Mutating a nanobody against a cold shock protein

The starting design is a 126-residue nanobody (VHH) with no dependable modelled position on its target, a cold shock protein. All structures and binding effects described here come from computer prediction, not laboratory measurement.

Target sequence: MATGTVDFFNDTGGYGFIDTEDSDEDVFFHMEDIDGPDLEEGQEVEFEIEQADKGPRAKNLTRL

Starting binder sequence: QVQLVETGGGLVQPGGSLRLSCTASGFTISKSTMNWVRQAPGKGLEWLSGITGREGKIYYADSVKGRFTISRDNAKNTLYLQMNSLQPDDTAVYFCAKGPLFLSEYLSLREALYYWGQGTQVTVSS

Backbone model:
């Protein structure tokens, strides 16, 4: 279980990035990965990091 | 407010060298994946090099490997690109950008690199 802050969120495109110390790169998320209330830039979040072929992706994003 | 400002472009003769600088504000480059990208006249974007945040792993496109060197100065929050052995084909606008490396499965280069500078012109000509 990792924690971080939503650094960028493109509402229209339905994707964003999380800044976290639990990953060497910014962690990608899609709006489908949000579990619960919607997110905004600056929101602190808790999530699971899934290591994909093309880098880390967040799953089960929830607000803190 | 996130801002990236490139400087150091200019006119240089073939075989010459330039060092580009990119000063960041609104975030800390030592914790971010940073990239250099260029766009030649009438062409698409070409990714050149990147450096990952905490681990600082460095990657280069084959087209510039051995000639270009990416680096950063964390105290100045500044990213650099040292360009050596420049040729006319290196003429382009050079951008620094923040975003993760190698996200082609999900996003185009323009989408994956989500903060961009304004660019600096490099012209290699006799």
């Amino acid at each position: 279980m990792a924690t971080g802050t939503v650094d960028f969120f493109n509402d229209t495109g339905g994707y964003g990035f999380i800044d976290t110390e639990d990953s060497d790169e910014d962690v990608f998320f899609h709006m489908e990965d949000i579990d619960g209330p919607d997110l905004e830039e600056g929101q602190e979040v808790e999530f699971e990091i899934e290591q994909a072929d093309k880098g880390p992706r967040a799953k089960n994003l929830t607000r803190l | 407010q996130v801002q990236l400002v490139e400087t150091g472009g200019g006119l240089v003769q073939p075989g010459g060298s330039l060092r580009l600088s990119c000063t960041a504000s609104g975030f800390t480059i030592s914790k971010s994946t940073m990239n250099w990208v260029r766009q030649a006249p009438g062409k698409g974007l070409e990714w050149l090099s990147g450096i990952t945040g905490r681990e600082g792993k460095i990657y280069y496109a084959d087209s510039v490997k051995g000639r270009f060197t990416i680096s950063r100065d964390n105290a100045k929050n500044t990213l650099y690109l040292q360009m050596n052995s420049l040729q006319p084909d290196d003429t382009a606008v050079y951008f620094c950008a923040k975003g993760p490396l190698f996200l082609s499965e999900y996003l185009s280069l323009r989408e994956a690199l989500y903060y961009w500078g304004q660019g600096t012109q490099v012209t290699v000509s006799s």

Residues are numbered sequentially along each chain, not by an antibody scheme. Every mutation is in the binder, whose binding loops are CDR1, CDR2 and CDR3. Each mutant is built from the running best, initially the starting design, and compared with it.

The mutant with Ser104 to Gly and Tyr114 to Phe, both in CDR3, is seemingly a stronger binder when modelled with the target. A defined pose appears, with Phe114 against the target's strand residues Asp7, Phe8 and Phe17, while Gly104 makes no consistent contact. Losing the tyrosine hydroxyl may suit this largely aromatic patch, and glycine may let the loop bend more easily, but their effects cannot be separated. Both mutations are carried forward.

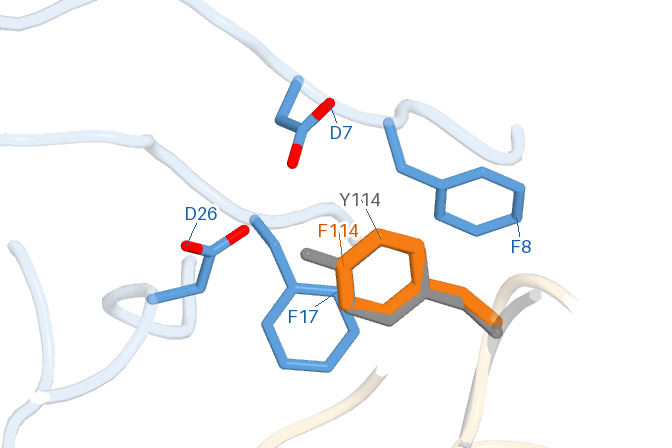
Tyr114 to Phe, with the old side chain in gray, the new one in orange, and target Asp7, Phe8, Phe17 and Asp26 in blue. In every panel, a dashed line is a polar contact in that particular model; the text goes by what most predictions agree on, which may be fewer bonds.

Leu107 to Phe and Phe114 to Trp are built into CDR3 of the running best, giving a far weaker predicted binder. Leu107 had nestled against the target's Tyr15, Phe17 and Phe28, and Phe114 against the adjoining patch, but the mutant cannot be reliably placed. Larger rings may crowd a surface that the smaller side chains already fit. Neither is kept.

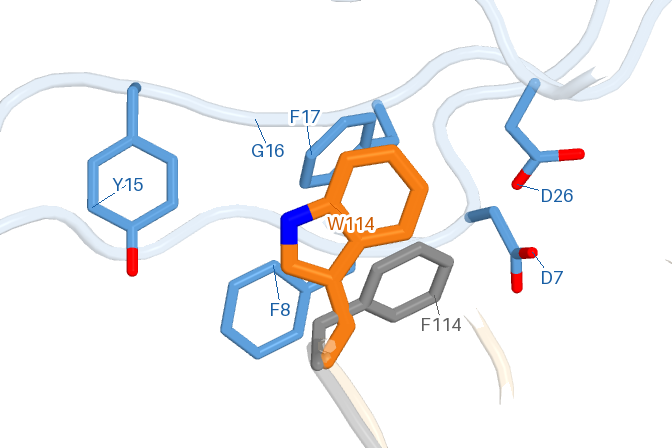
Phe114 to Trp, laid onto the earlier pose beside target Asp7, Phe8 and Phe17.

Lys98 to Arg, Phe114 to Asn and Tyr115 to Leu are together computed to be very unfavorable for binding. In the running best, Lys98 forms a salt bridge with target Asp7, and Tyr115 hydrogen-bonds to that residue's backbone while leaning on target Phe8. The mutant has no settled pose and is dropped. Arginine preserves the charge, so losing the neighbouring aromatic rings is a plausible, though unproven, cause.

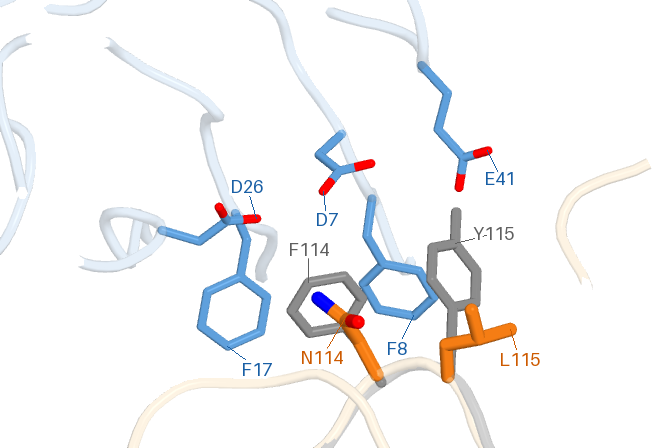
Phe114 to Asn and Tyr115 to Leu, overlaid on the earlier pose near target Asp7, Phe8, Phe17 and Glu41.

Pro100 to Thr with Tyr115 to Leu greatly weakens predicted binding. Pro100 had rested against the target's Phe17 and Glu25, and the binder's placement now becomes uncertain. Threonine may loosen a stretch of CDR3 that proline holds rigid, although the repeated loss of Tyr115 could equally be responsible. The running best stands.

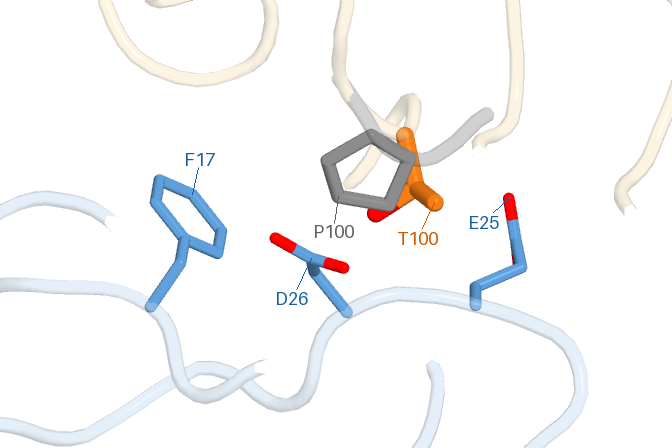
Pro100 to Thr, set on the earlier pose with target Phe17, Glu25 and Asp26.

The binder with Leu103 to Ile and Ala112 to Arg is a stronger predicted hit than the running best. Leu103 had touched target Phe17 and Phe28, whereas Ile103 meets only Phe17, which residue 112 merely grazes before and after. The gains lie elsewhere: binder Thr33 now presses against target Glu25, and the backbone of binder Phe102 hydrogen-bonds to it. Isoleucine branches close to the backbone and may subtly reshape the loop, though either mutation could be responsible. Both are kept.

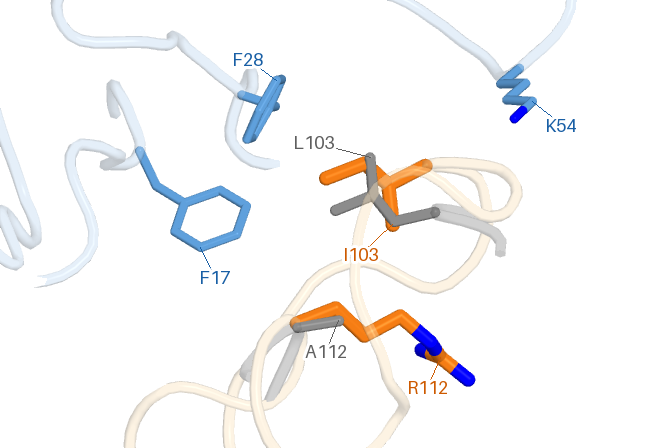
Leu103 to Ile and Ala112 to Arg, with target Phe17, Phe28 and Lys54.

Modelled in complex, the mutant with Arg54 to Lys in CDR2 and Leu101 to Asn in CDR3 appears to bind far more weakly. Lysine retains the salt bridge to target Asp19 but lacks arginine's contacts with the target loop at Thr20, Glu21 and Asp24. The pose shifts: Asn101 bonds to target Asp24 and Asp26 instead of Glu25, and binder Phe102 moves onto target Phe17, Phe28 and Pro56. Binder Thr33 and Thr52 lose their hydrogen bonds to the target. Arginine's broad guanidinium group may anchor the pose in a way that charge alone cannot. The mutant is discarded.

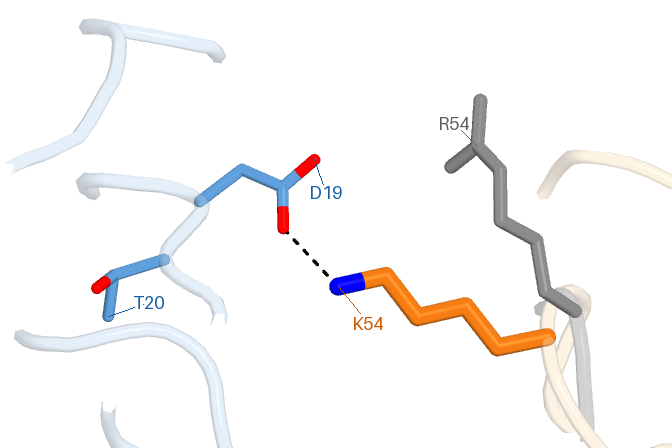
Arg54 to Lys beside target Asp19 and Thr20, with the old binder laid onto the new pose.

Another mutant of the running best pairs Leu101 to Asn with Arg110 to Glu. It is predicted to be much the weaker binder, finds no clear position and is set aside. Leu101 had hydrogen-bonded to target Glu25 through its backbone, and Arg110 had no lasting contact, so the contacts do not explain the result.

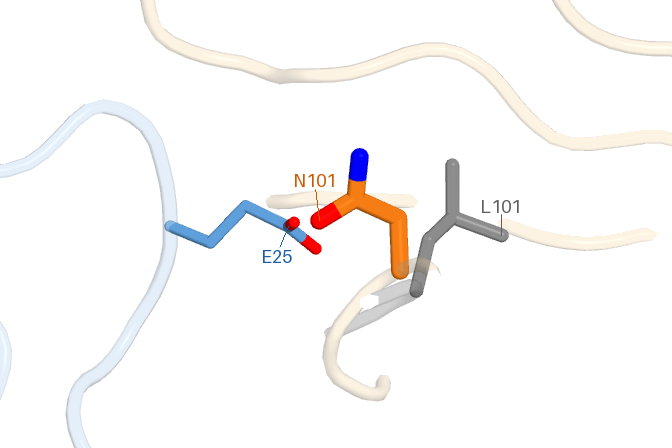
Leu101 to Asn, superimposed on the earlier pose next to target Glu25.

For Gly99 to Tyr with Phe102 to Leu, the prediction is strongly unfavorable. Gly99 had no stable target contact, and Phe102 used its backbone to reach target Glu25, yet the mutant has no trustworthy pose. A bulky ring in place of glycine may distort CDR3, or Phe102 may support the loop's shape. Neither mutation is retained.

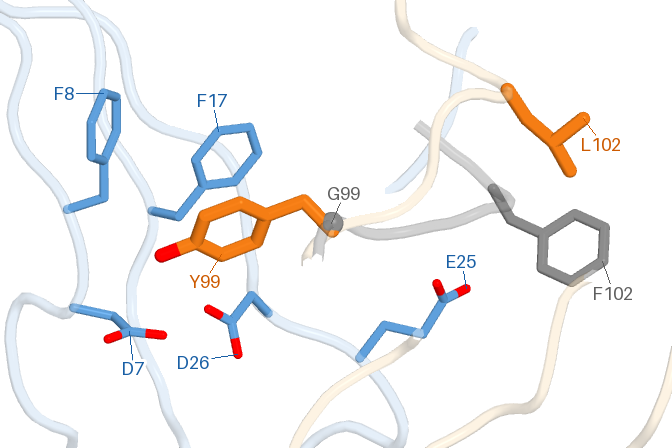
Phe102 to Leu and Gly99 to Tyr, placed on the earlier pose near target Asp7, Phe17, Glu25 and Asp26.

Glu55 to Ser, Leu107 to Tyr and Glu111 to Gly together are expected to weaken binding sharply. Glu55 in CDR2 had lain against target Asp24 and bonded to it through the backbone, despite their like charges, while Glu111 rested on target Tyr15. No reliable complex emerges. Any relief of repulsion may be outweighed by lost packing at 111 or a larger, more polar side chain at 107. The running best is unchanged.

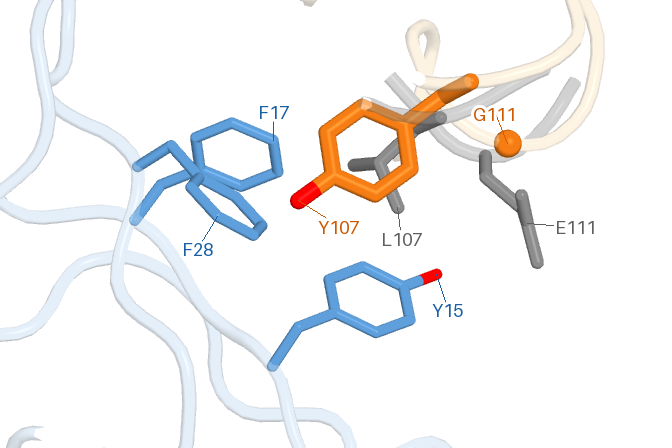
Leu107 to Tyr and Glu111 to Gly, laid onto the earlier pose by target Tyr15, Phe17 and Phe28.

The binder with Thr33 to Ala in CDR1 and Glu111 to Asp is a far weaker computed hit. Alanine gives up threonine's hydrogen bond and packing with target Glu25, and the shorter aspartate scarcely reaches target Tyr15. The hydrogen bonds from binder Phe102 to target Glu25 and binder Tyr115 to target Asp7 also disappear, suggesting that the wider interface loosens. Both mutations are dropped.

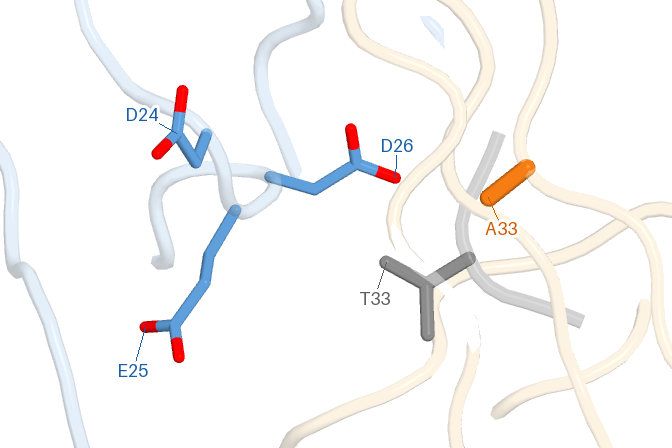
Thr33 to Ala, with target Asp24, Glu25 and Asp26.

The mutant with Thr28 to Leu, Glu111 to Pro and Phe114 back to Tyr seems a far weaker binder in the model. Thr28 in CDR1 had no regular contact, but the other positions covered target Tyr15 and the patch around target Phe8. As with the starting design, which also has Tyr114, the pose is unresolved. This fits a poorly tolerated hydroxyl, although proline could also disturb the loop. The mutant is not kept.

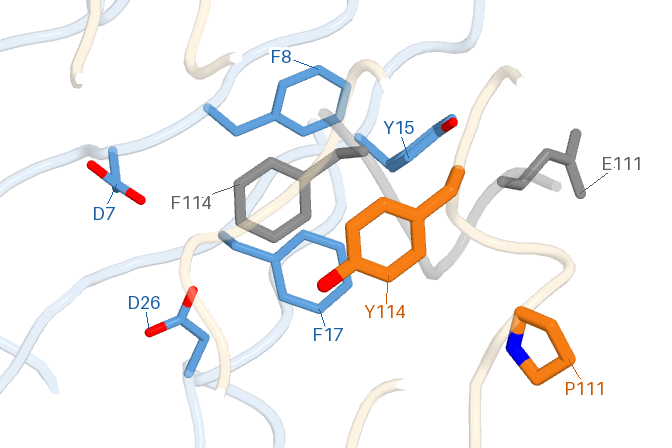
Phe114 to Tyr and Glu111 to Pro, with target Asp7, Phe8, Tyr15 and Phe17.

Glu55 to Ser, Leu107 to Tyr and Glu111 to Asp are introduced into the running best, and the result is predicted to bind far more weakly. Keeping an acid at 111, beside target Tyr15, yields no firmer pose than glycine did. Tyrosine may fit poorly where Leu107 met the target's aromatic rings, but the shared Ser55 and the loss of glutamate's reach remain possible causes. None is carried forward.

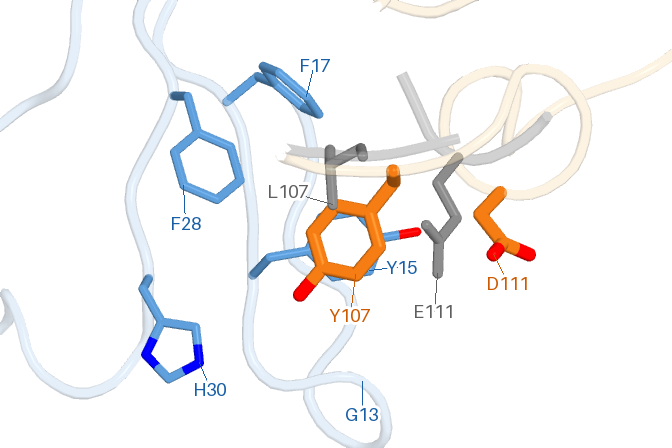
Leu107 to Tyr and Glu111 to Asp, overlaid on the earlier pose near target Tyr15, Phe17, Phe28 and His30.

Phe102 to Tyr with Tyr115 to Met is computed to be unfavorable, though less severely. Tyr102 preserves the backbone hydrogen bond to target Glu25. Met115, however, holds neither tyrosine's bond to the target's Asp7 backbone nor its contact with Phe8. Losing that ring and hydroxyl is the likelier cause, and the running best stays.

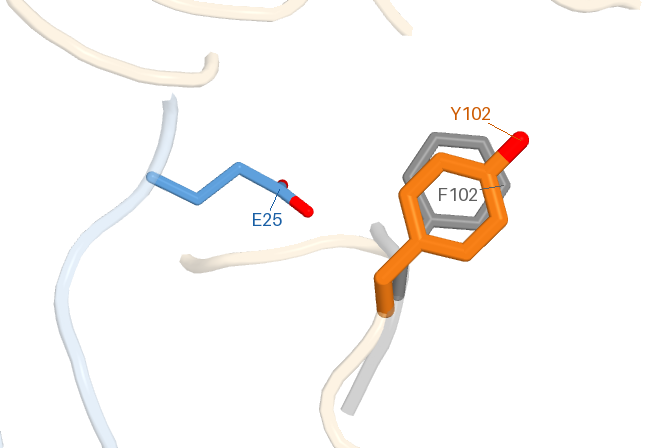
Phe102 to Tyr, beside target Glu25.

Leu101 to Asn, Tyr106 to Asn and Arg110 to Glu together strengthen predicted binding. Asn101 keeps the backbone bond to target Glu25, and residue 110 still has no steady partner. Tyr106 had lain against target Phe28 and Lys54, whereas Asn106 only brushes that lysine. Meanwhile, binder Pro100 gains contact with target Asp26, and the Gly104 backbone bonds to target Arg57. The other two mutations fared very badly on this same running best, so Asn106 makes the difference in their company, perhaps by letting the loop settle closer. All three are kept.

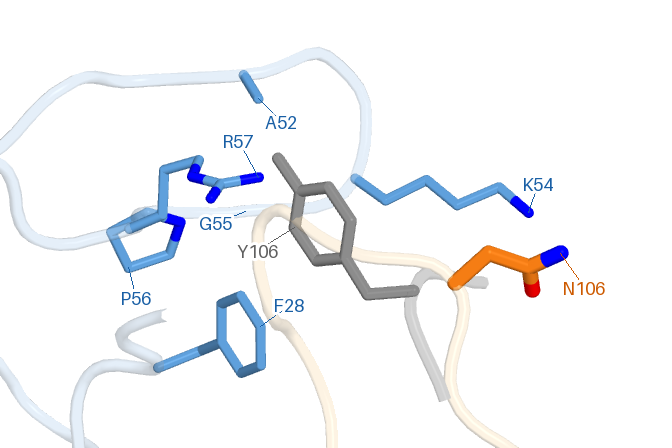
Tyr106 to Asn, with target Phe28, Lys54, Pro56 and Arg57.

The binder with Ile103 back to Leu and Gly104 back to Ser is a much weaker predicted hit. In the running best, Ile103 touches target Phe17 and Phe28 and pairs with the backbone of target Lys54; leucine retains only Phe17. The Gly104 backbone hydrogen-bonds to target Gly55, Pro56 and Arg57, whereas serine only skims this region. Some contacts with the target's Asp24 to Asp26 also go. Glycine may permit a close approach that serine hinders, though its effect is not isolated. Neither reversion is kept.

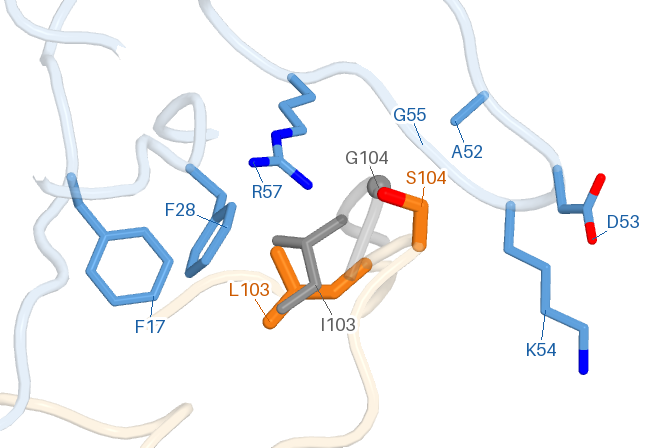
Ile103 to Leu and Gly104 to Ser, with target Phe17, Phe28, Lys54, Gly55 and Arg57.

Modelled with the target, the mutant with Pro100 to Met, Glu111 to Asp and Arg112 to Gly appears far weaker. Pro100 had fitted against target Phe17, Glu25 and Asp26, Glu111 lay on target Tyr15, and Arg112 just reached target Phe17. No convincing pose remains, possibly because removing proline and adding glycine makes CDR3 too flexible. The mutant is set aside.

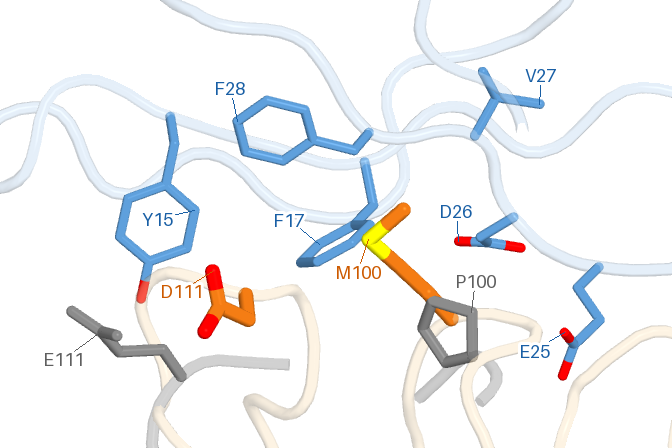
Pro100 to Met and Glu111 to Asp, set on the earlier pose near target Tyr15, Phe17, Glu25 and Asp26.

The best design overall carries Leu101 to Asn, Leu103 to Ile, Ser104 to Gly, Tyr106 to Asn, Arg110 to Glu, Ala112 to Arg and Tyr114 to Phe, all in CDR3. It has a confidently modelled interface and is predicted to bind far better than the starting design.

Final binder sequence: QVQLVETGGGLVQPGGSLRLSCTASGFTISKSTMNWVRQAPGKGLEWLSGITGREGKIYYADSVKGRFTISRDNAKNTLYLQMNSLQPDDTAVYFCAKGPNFIGENLSLEERLFYWGQGTQVTVSS

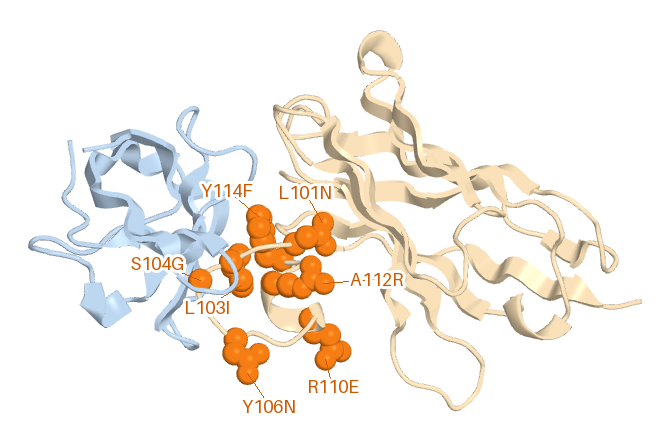
The whole final complex, with the target in pale blue, the binder in pale orange and side chains that differ from the start as orange spheres.

The predictions favor a binder that covers the target's aromatic strands with closely fitting hydrophobic side chains. Binder Pro100 and Ile103 meet target Phe17, Leu107 meets target Tyr15 and Phe28, and Phe114 and Tyr115 meet target Phe8, with Tyr115 also bonding to target Glu41 in the final design. The long side chain of binder Glu111 reaches target Tyr15.

Around that core, they favor polar partners for the target's acidic stretch from Asp19 to Asp26: threonines at binder positions 33 and 52, arginine at 54, and the backbone at 55, 101 and 102. Salt bridges join binder Lys98 to target Asp7 and binder Glu105 to target Arg57. Glycine at 104 and a modestly sized side chain at 106 appear to let CDR3 lie along the target's Lys54 to Arg57.

The predictions disfavor aromatic rings at binder position 107, replacing Pro100, Phe114 or Tyr115, shortening Thr33, Arg54 or Glu111, and adding side chains at Gly99 or Gly104. Because these mutations all came in combinations, each warning is an inference, and Asn101 and Glu110 show that an outcome can reverse when another position in the loop changes.